The target is proteasome assembly chaperone 4 from Tremella mesenterica.

Target sequence: MDDILQPQITTHHTYFPSPLPGAPSFSANLTRLKDTYFLWLGSGPPSSVANGSLENEQGEEGHTSEKKLAGEWAVAMPAIGSMPITSTALYRSTGESEPIAQRLARKFPGNQIHVSLSLAPSGSLQDPLASKALMLVEKRVAEWISNLGI

Starting minibinder sequence: DNYIADMLLELLSNFGVNVSNAEVEVEATDDPLVQIFYFYIEDDGEDVTIIVTAIDEGQGDYRLFFKVEVN

All structures and binding changes described here are computational predictions, not experimental observations.

Problem: The starting design is the baseline, and its helix residue L11 packs against target F38. What happens to binding with the mutation L11M?

Solution: Predicted binding decreases. Methionine keeps F38 and also reaches target T31, while binder E46 loses its hydrogen bond to target Y91. A longer, more flexible chain may fit this spot less snugly than a branched one.

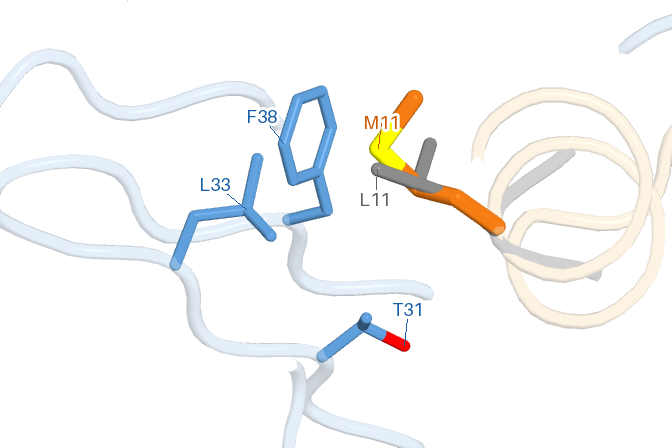
Binder L11M beside target T31, L33 and F38, with the old side chain gray, the new one orange and target residues blue. In every panel, a dashed line is a polar contact in that particular model; some don't hold up in repeat predictions, and the text doesn't count them.

Problem: Binder L11 rests on target F38, and D61, in the binder's fourth strand, packs against target K34 and forms a salt bridge with it. Is L11Y/D61S likely to strengthen binding?

Solution: No, it is predicted to weaken it greatly. The mutant has no reliable bound structure, so its contacts cannot be read. A bulky ring and a lost charge are both plausible causes.

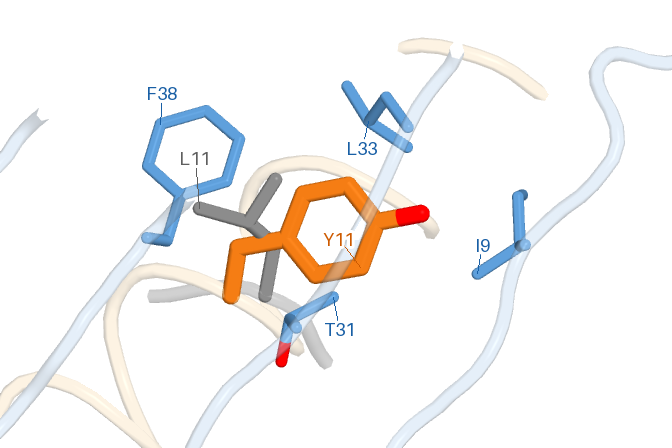
Binder L11Y with target I9, T31, L33 and F38.

Problem: Binder M7, on the helix, touches target P7 and I9. Binder V68, in the fourth strand, sits against target W73, L90 and Y91. Is there any binding benefit from M7V/V68L?

Solution: None; it is a predicted liability. V7 keeps both partners and binder Y3 picks up target Q6, but L68 loses L90. Leucine's shape may suit this patch less well, although either mutation could be responsible.

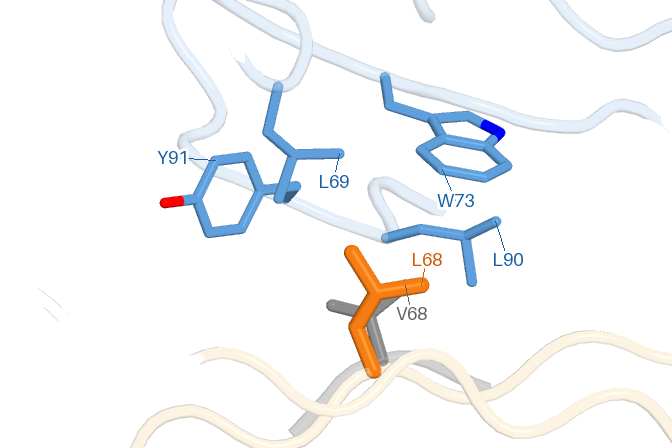
Binder V68L with target L69, W73, L90 and Y91.

Problem: Binder L11 lies against the ring of target F38. What is the expected affinity change for L11F?

Solution: A large predicted decrease. F11 touches target T31 and F38, and binder E10 comes away from target I9. With both aromatic substitutions faring so badly, the likely explanation is that a ring crowds this site and disturbs the helix.

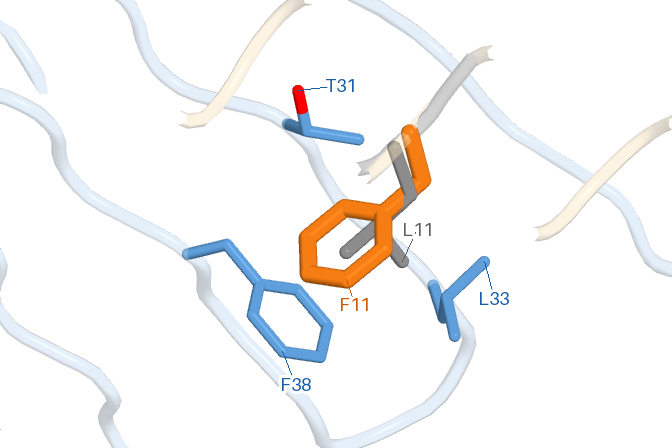
Binder L11F with target T31, L33 and F38.

Problem: Binder I4 has no lasting contact with the target, while binder D61 pairs with target K34. Is I4M/D61Q an upgrade or a downgrade?

Solution: A predicted downgrade. M4 reaches target P7, and Q61 still touches K34, with a hydrogen bond replacing the salt bridge. Contacts appear elsewhere too, including a salt bridge from binder D43 to target R92. Losing the charge at 61 may outweigh these gains, but that mutation is not tested alone.

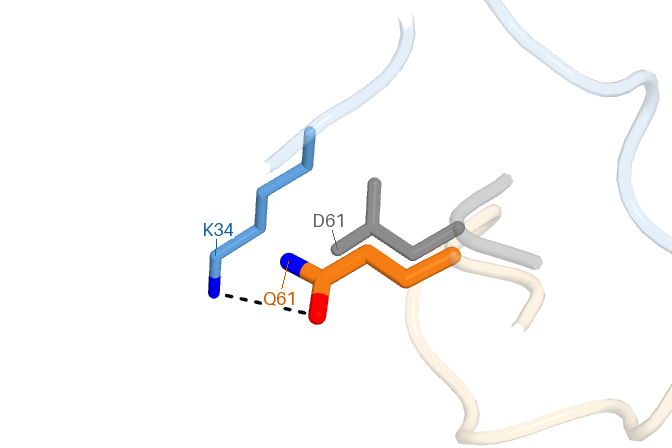
Binder D61Q with target K34.

Problem: Binder V68 contacts target W73, L90 and Y91. How is V68A expected to bind relative to the baseline?

Solution: It is predicted to be severely impaired. Alanine only grazes L90 and loses both aromatic partners. Removing valine's two methyl groups probably leaves a gap in the hydrophobic packing, and alanine is also less suited to a strand.

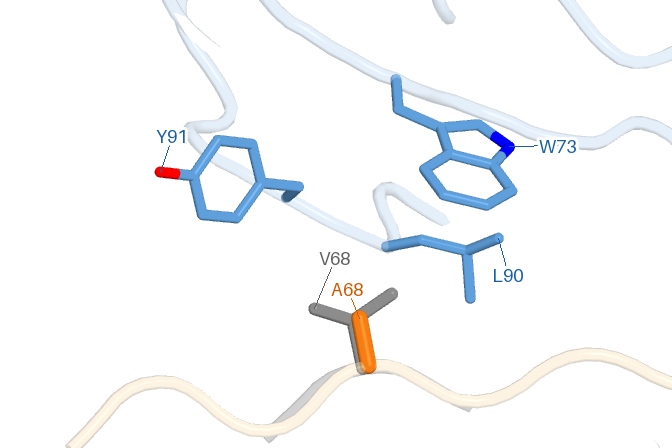
Binder V68A with target W73, L90 and Y91.

Problem: The binder's loop residue G60 makes a backbone-to-backbone hydrogen bond with target Q8, and binder F65 packs against target M77. Suppose we introduce G60E/F65N. What happens to binding?

Solution: It falls in the prediction. E60 touches target L5 and Q6 but lacks the bond to Q8, and N65 holds no regular contact. Each mutation removes an interaction, so either may contribute.

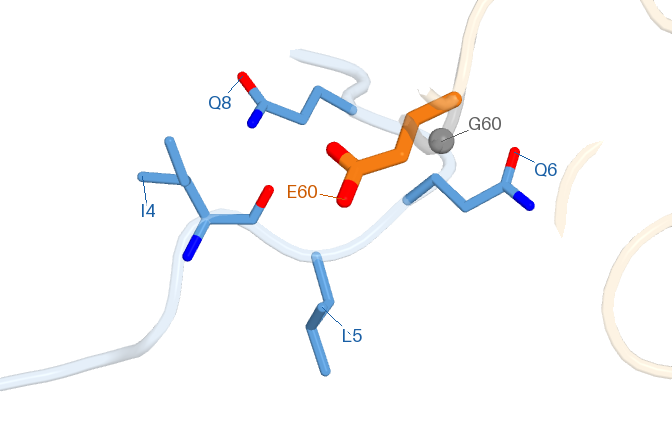
Binder G60E with target I4, L5, Q6 and Q8.

Problem: Binder R63, in the fourth strand, has no persistent partner on the target. Is R63K likely to strengthen binding?

Solution: No, it is predicted to be neutral, and the baseline stays. K63 finds no partner either, although binder M7 gains contact with target L33. Exchanging one positive side chain for another probably matters little here.

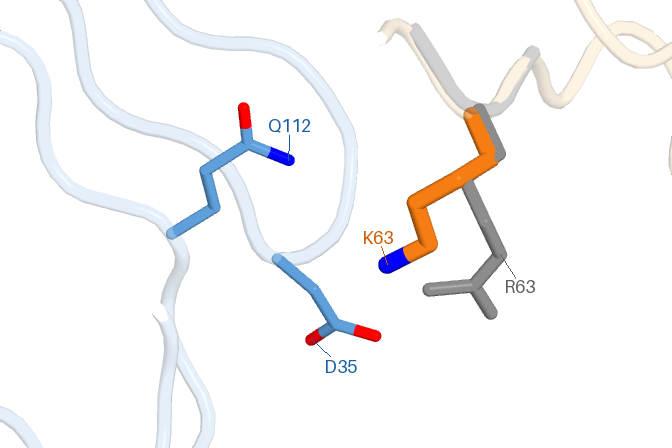
Binder R63K with target D35 and Q112.

Problem: Binder D43, in the second strand, touches target L69 and hydrogen-bonds to its backbone and to target Y91. Binder D61 forms the salt bridge with target K34. Does D43E/D61P bring any binding benefit?

Solution: No, the model makes it a liability. E43 keeps L69 but loses Y91, and P61 touches target Q8, L33 and K34 without a salt bridge. Binder G16 gains a backbone bond to L69, while binder E10 and N14 let go of target I9 and T11. The lost polar interactions may explain the result, but the mutations' effects cannot be separated.

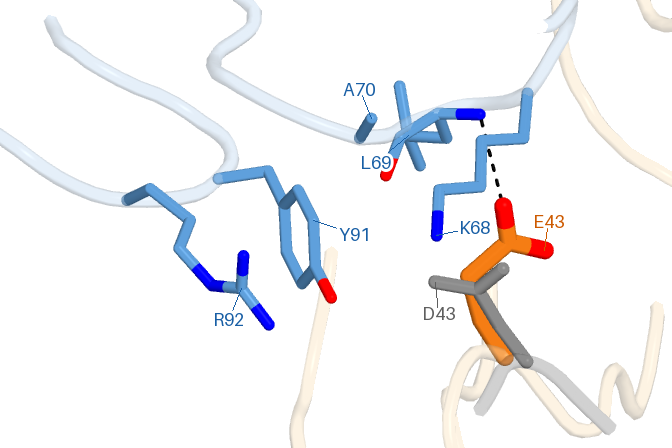
Binder D43E with target K68, L69, A70, Y91 and R92.

Problem: The binder's loop residue N18 brushes target K67, K68 and L69, and I50, in its third strand, packs against target W73. What affinity change is expected for N18D/I50T?

Solution: A decrease is predicted. D18 only skims K68, and T50 still touches W73. A smaller, more polar side chain may be a poorer partner for tryptophan, though this pair cannot establish that.

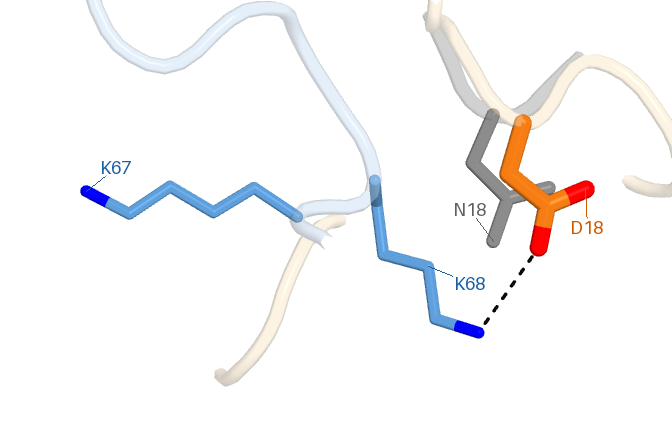
Binder N18D with target K67 and K68.

Problem: Binder F15, at the end of the helix, sits among target F38, L39, W73, H114, V115 and S116. For binding, is F15Y an upgrade or a downgrade?

Solution: A downgrade, by prediction. Y15 adds target W40 and a hydrogen bond to the L39 backbone, but loses H114 and V115. Binder G16 and D43 gain polar contacts, while binder E10 loses target I9. The pocket may accept the hydroxyl only by displacing the ring.

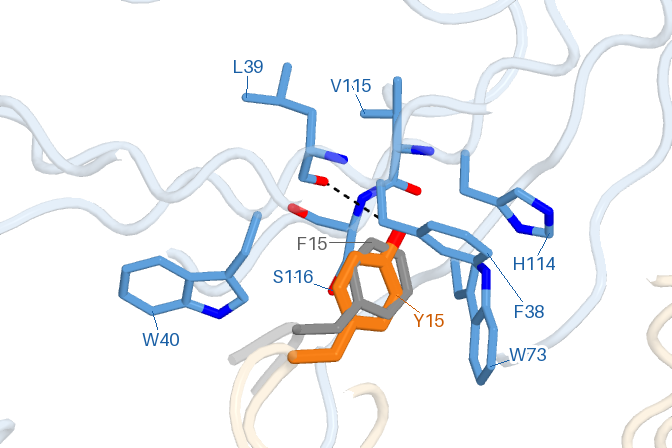
Binder F15Y with target F38, L39, W40, W73, H114, V115 and S116.

Problem: Binder G60 bonds to target Q8 through the backbone. What is the expected outcome of G60L relative to the baseline?

Solution: Binding is likely impaired in the model. L60 touches target Q6 and P7, but the Q8 bond disappears, as it does with glutamate. Glycine probably allows a loop conformation that residues with side chains struggle to adopt.

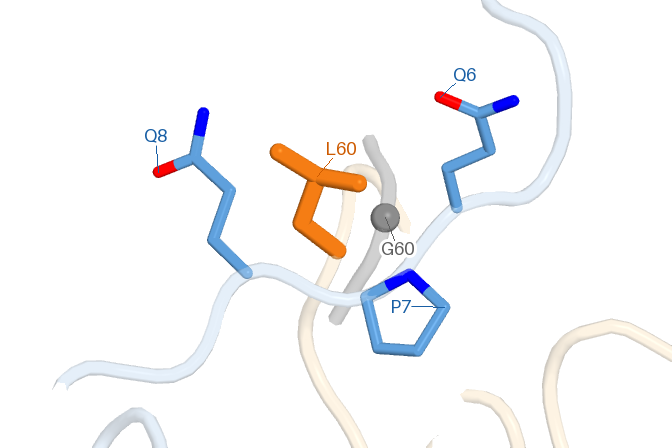
Binder G60L with target Q6, P7 and Q8.

Problem: Binder F15 occupies the pocket around target F38 and W73, and the adjoining G16 lightly touches target W40, K68, L69 and A70. What happens to binding if we introduce F15Y/G16A?

Solution: Predicted binding goes down. Y15 now hydrogen-bonds to the backbone of target V115 and S116, and A16 packs against W40. Tyrosine loses out in both mutants despite different hydrogen bonds, which suggests that it fits this pocket poorly.

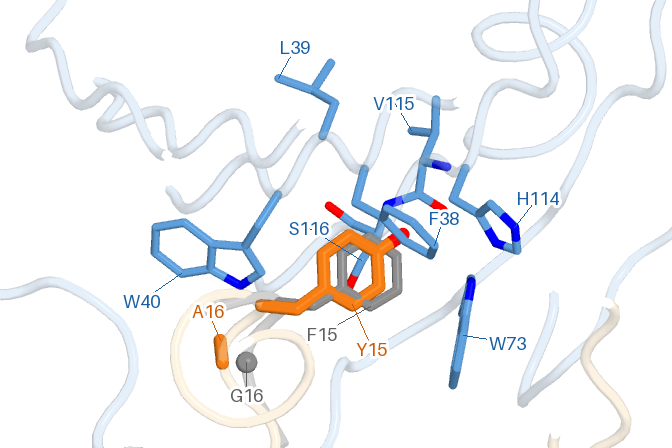
Binder F15Y/G16A with target F38, L39, W40, W73, H114, V115 and S116.

Problem: Binder F15 contacts target F38, L39, W73 and the stretch from H114 to S116, while binder N18 grazes target K67 to L69. Is F15L/N18D likely to strengthen binding?

Solution: Yes, the prediction improves, and this mutant becomes the baseline. L15 keeps F38, W73 and S116 and adds a backbone hydrogen bond to S116, while D18 has no lasting contact. Binder N14 gains packing against target N29 and a hydrogen bond to target T31, though binder E46 loses its bond to target Y91. The smaller leucine may let the helix settle better, but neither mutation is tested alone.

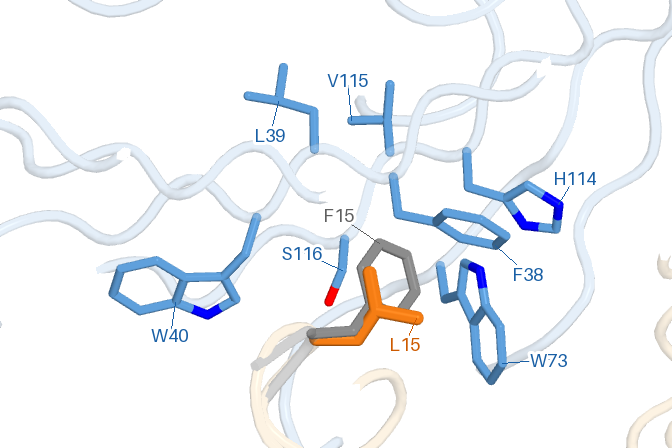
Binder F15L with target F38, L39, W40, W73, H114, V115 and S116.

Problem: In the F15L/N18D baseline, helix residue E10 leans on target I9. Is there any binding benefit from E10R?

Solution: No predicted benefit and no harm, so E10 stays. Arginine touches I9 too. The contact probably uses the hydrocarbon stem common to both residues, leaving the charge unimportant.

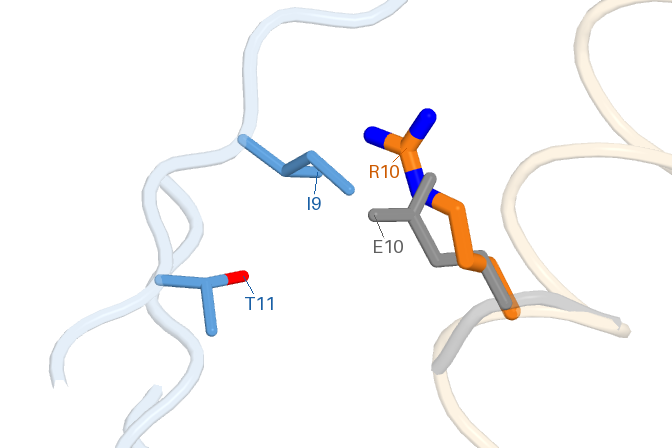
Binder E10R with target I9 and T11.

Problem: Binder Y3 now packs against target Q6, and binder V68 against target W73, L90 and Y91. What is the expected affinity change for Y3L/V68Y?

Solution: The model gives a decrease. L3 makes only glancing contact with target I4 through P7. Y68 gains target L69 but loses W73, and binder V70 loses Y91. Tyrosine may be too large here, although the loosened contact at position 3 could also matter.

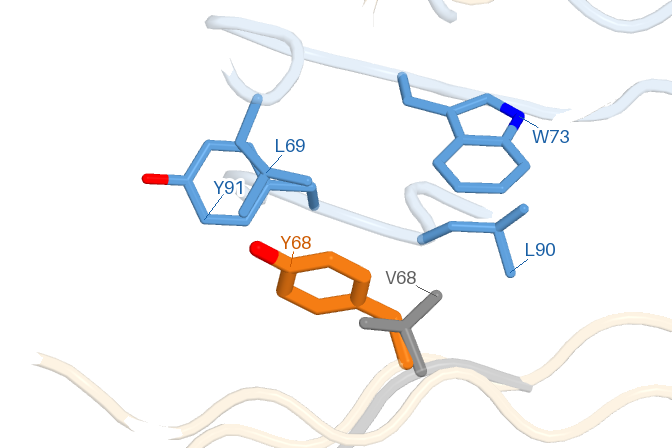
Binder V68Y with target L69, W73, L90 and Y91.

Problem: In the current baseline, binder L11 touches target L33 and F38. Is L11I an upgrade or a downgrade?

Solution: A predicted upgrade, and it joins the baseline. I11 keeps F38 and trades L33 for target I9. Isoleucine has leucine's size but branches closer to the backbone. Given the earlier results with methionine and the aromatics, this site seems to prefer a compact, branched side chain.

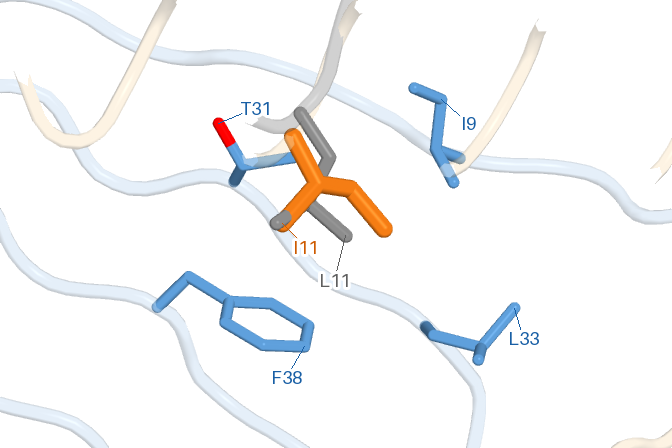
Binder L11I with target I9, T31, L33 and F38.

Problem: Binder D43 now packs against target L69 and forms a salt bridge with target R92. How is D43H expected to compare with the L11I/F15L/N18D baseline?

Solution: Predicted binding improves, and D43H is carried forward. H43 gives up the salt bridge but packs against L69 and target Y91 and hydrogen-bonds to the backbone of target A70. Binder G16 also gains a backbone bond to A70, while binder V48 and V68 lose Y91. Histidine probably suits this edge by combining a flat packing surface with a hydrogen-bonding group.

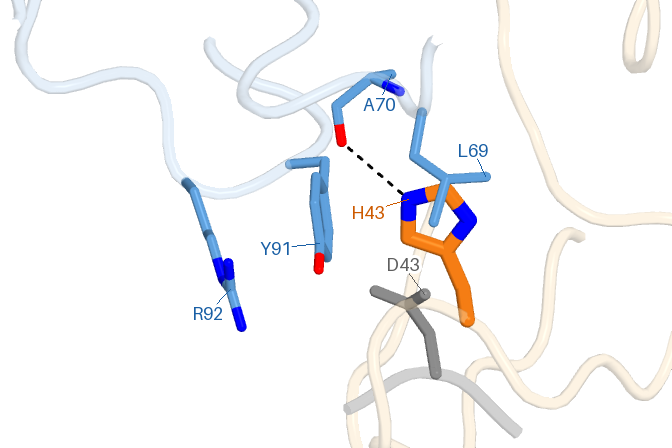
Binder D43H with target L69, A70, Y91 and R92.

Problem: Binder L15 touches target F38, W73 and S116, with a backbone bond to S116. Binder E46 hydrogen-bonds to target Y91 and forms a salt bridge with target R92. What does introducing L15M/E46D do to binding?

Solution: Predicted binding stays put, and the baseline is retained. M15 keeps leucine's contacts and adds target L39 and H114, D46 preserves both polar interactions, and binder F66 loses target L90. Both substitutions may be tolerated, or their effects may cancel.

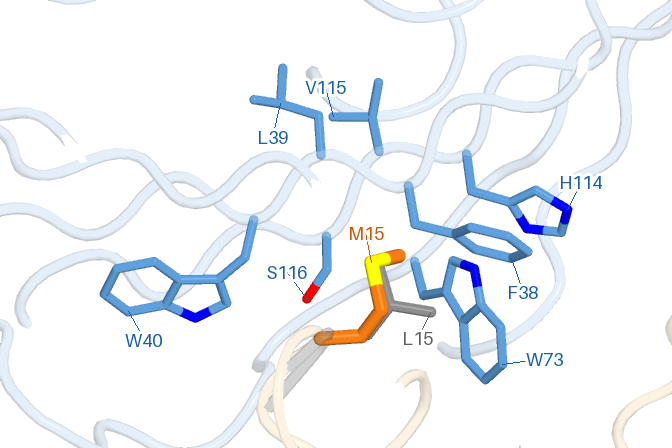
Binder L15M with target F38, L39, W40, W73, H114, V115 and S116.

The best design overall carries L11I/F15L/N18D/D43H. It is predicted to bind far better than the starting design, and its interface is modelled with confidence.

Final sequence: DNYIADMLLEILSNLGVDVSNAEVEVEATDDPLVQIFYFYIEHDGEDVTIIVTAIDEGQGDYRLFFKVEVN

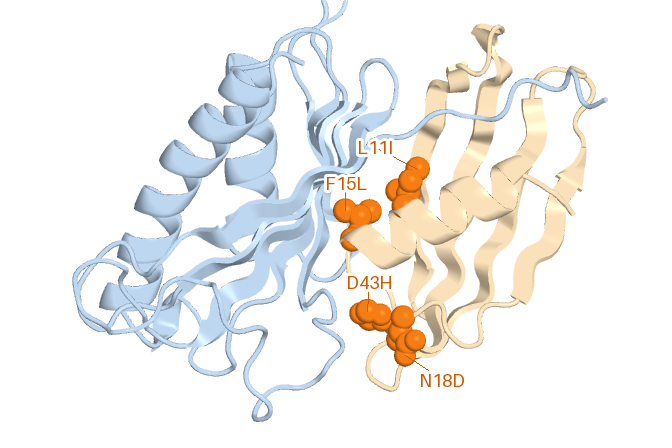
The final complex, with the target pale blue, the binder pale orange and the side chains that differ from the start as orange spheres.

The predictions favor a binder that covers target F38, W73 and L90 with well-fitted hydrophobic side chains. Binder positions 11, 15, 66 and 68 form this core, supported by L12 and I50. Position 11 does best with isoleucine and poorly with methionine or an aromatic ring. Position 15 appears to suit leucine or methionine, and tyrosine is best avoided. Position 68 favors valine: alanine is very costly, and both mutants with larger residues also fall short.

Around the core, the predictions favor histidine at binder position 43, against target L69, A70 and Y91, and glycine at 60. An acid at 46 pairs with target R92, and in the final model binder D44 does too, while binder D18 pairs with target K67. Aspartate at 61, facing target K34, seems worth keeping, although it is only ever replaced alongside another mutation. Binder positions 10 and 63 tolerate the swaps tried. Extra contacts often accompany weaker predicted binding, so the shape of a side chain appears to matter more than how many target residues it reaches.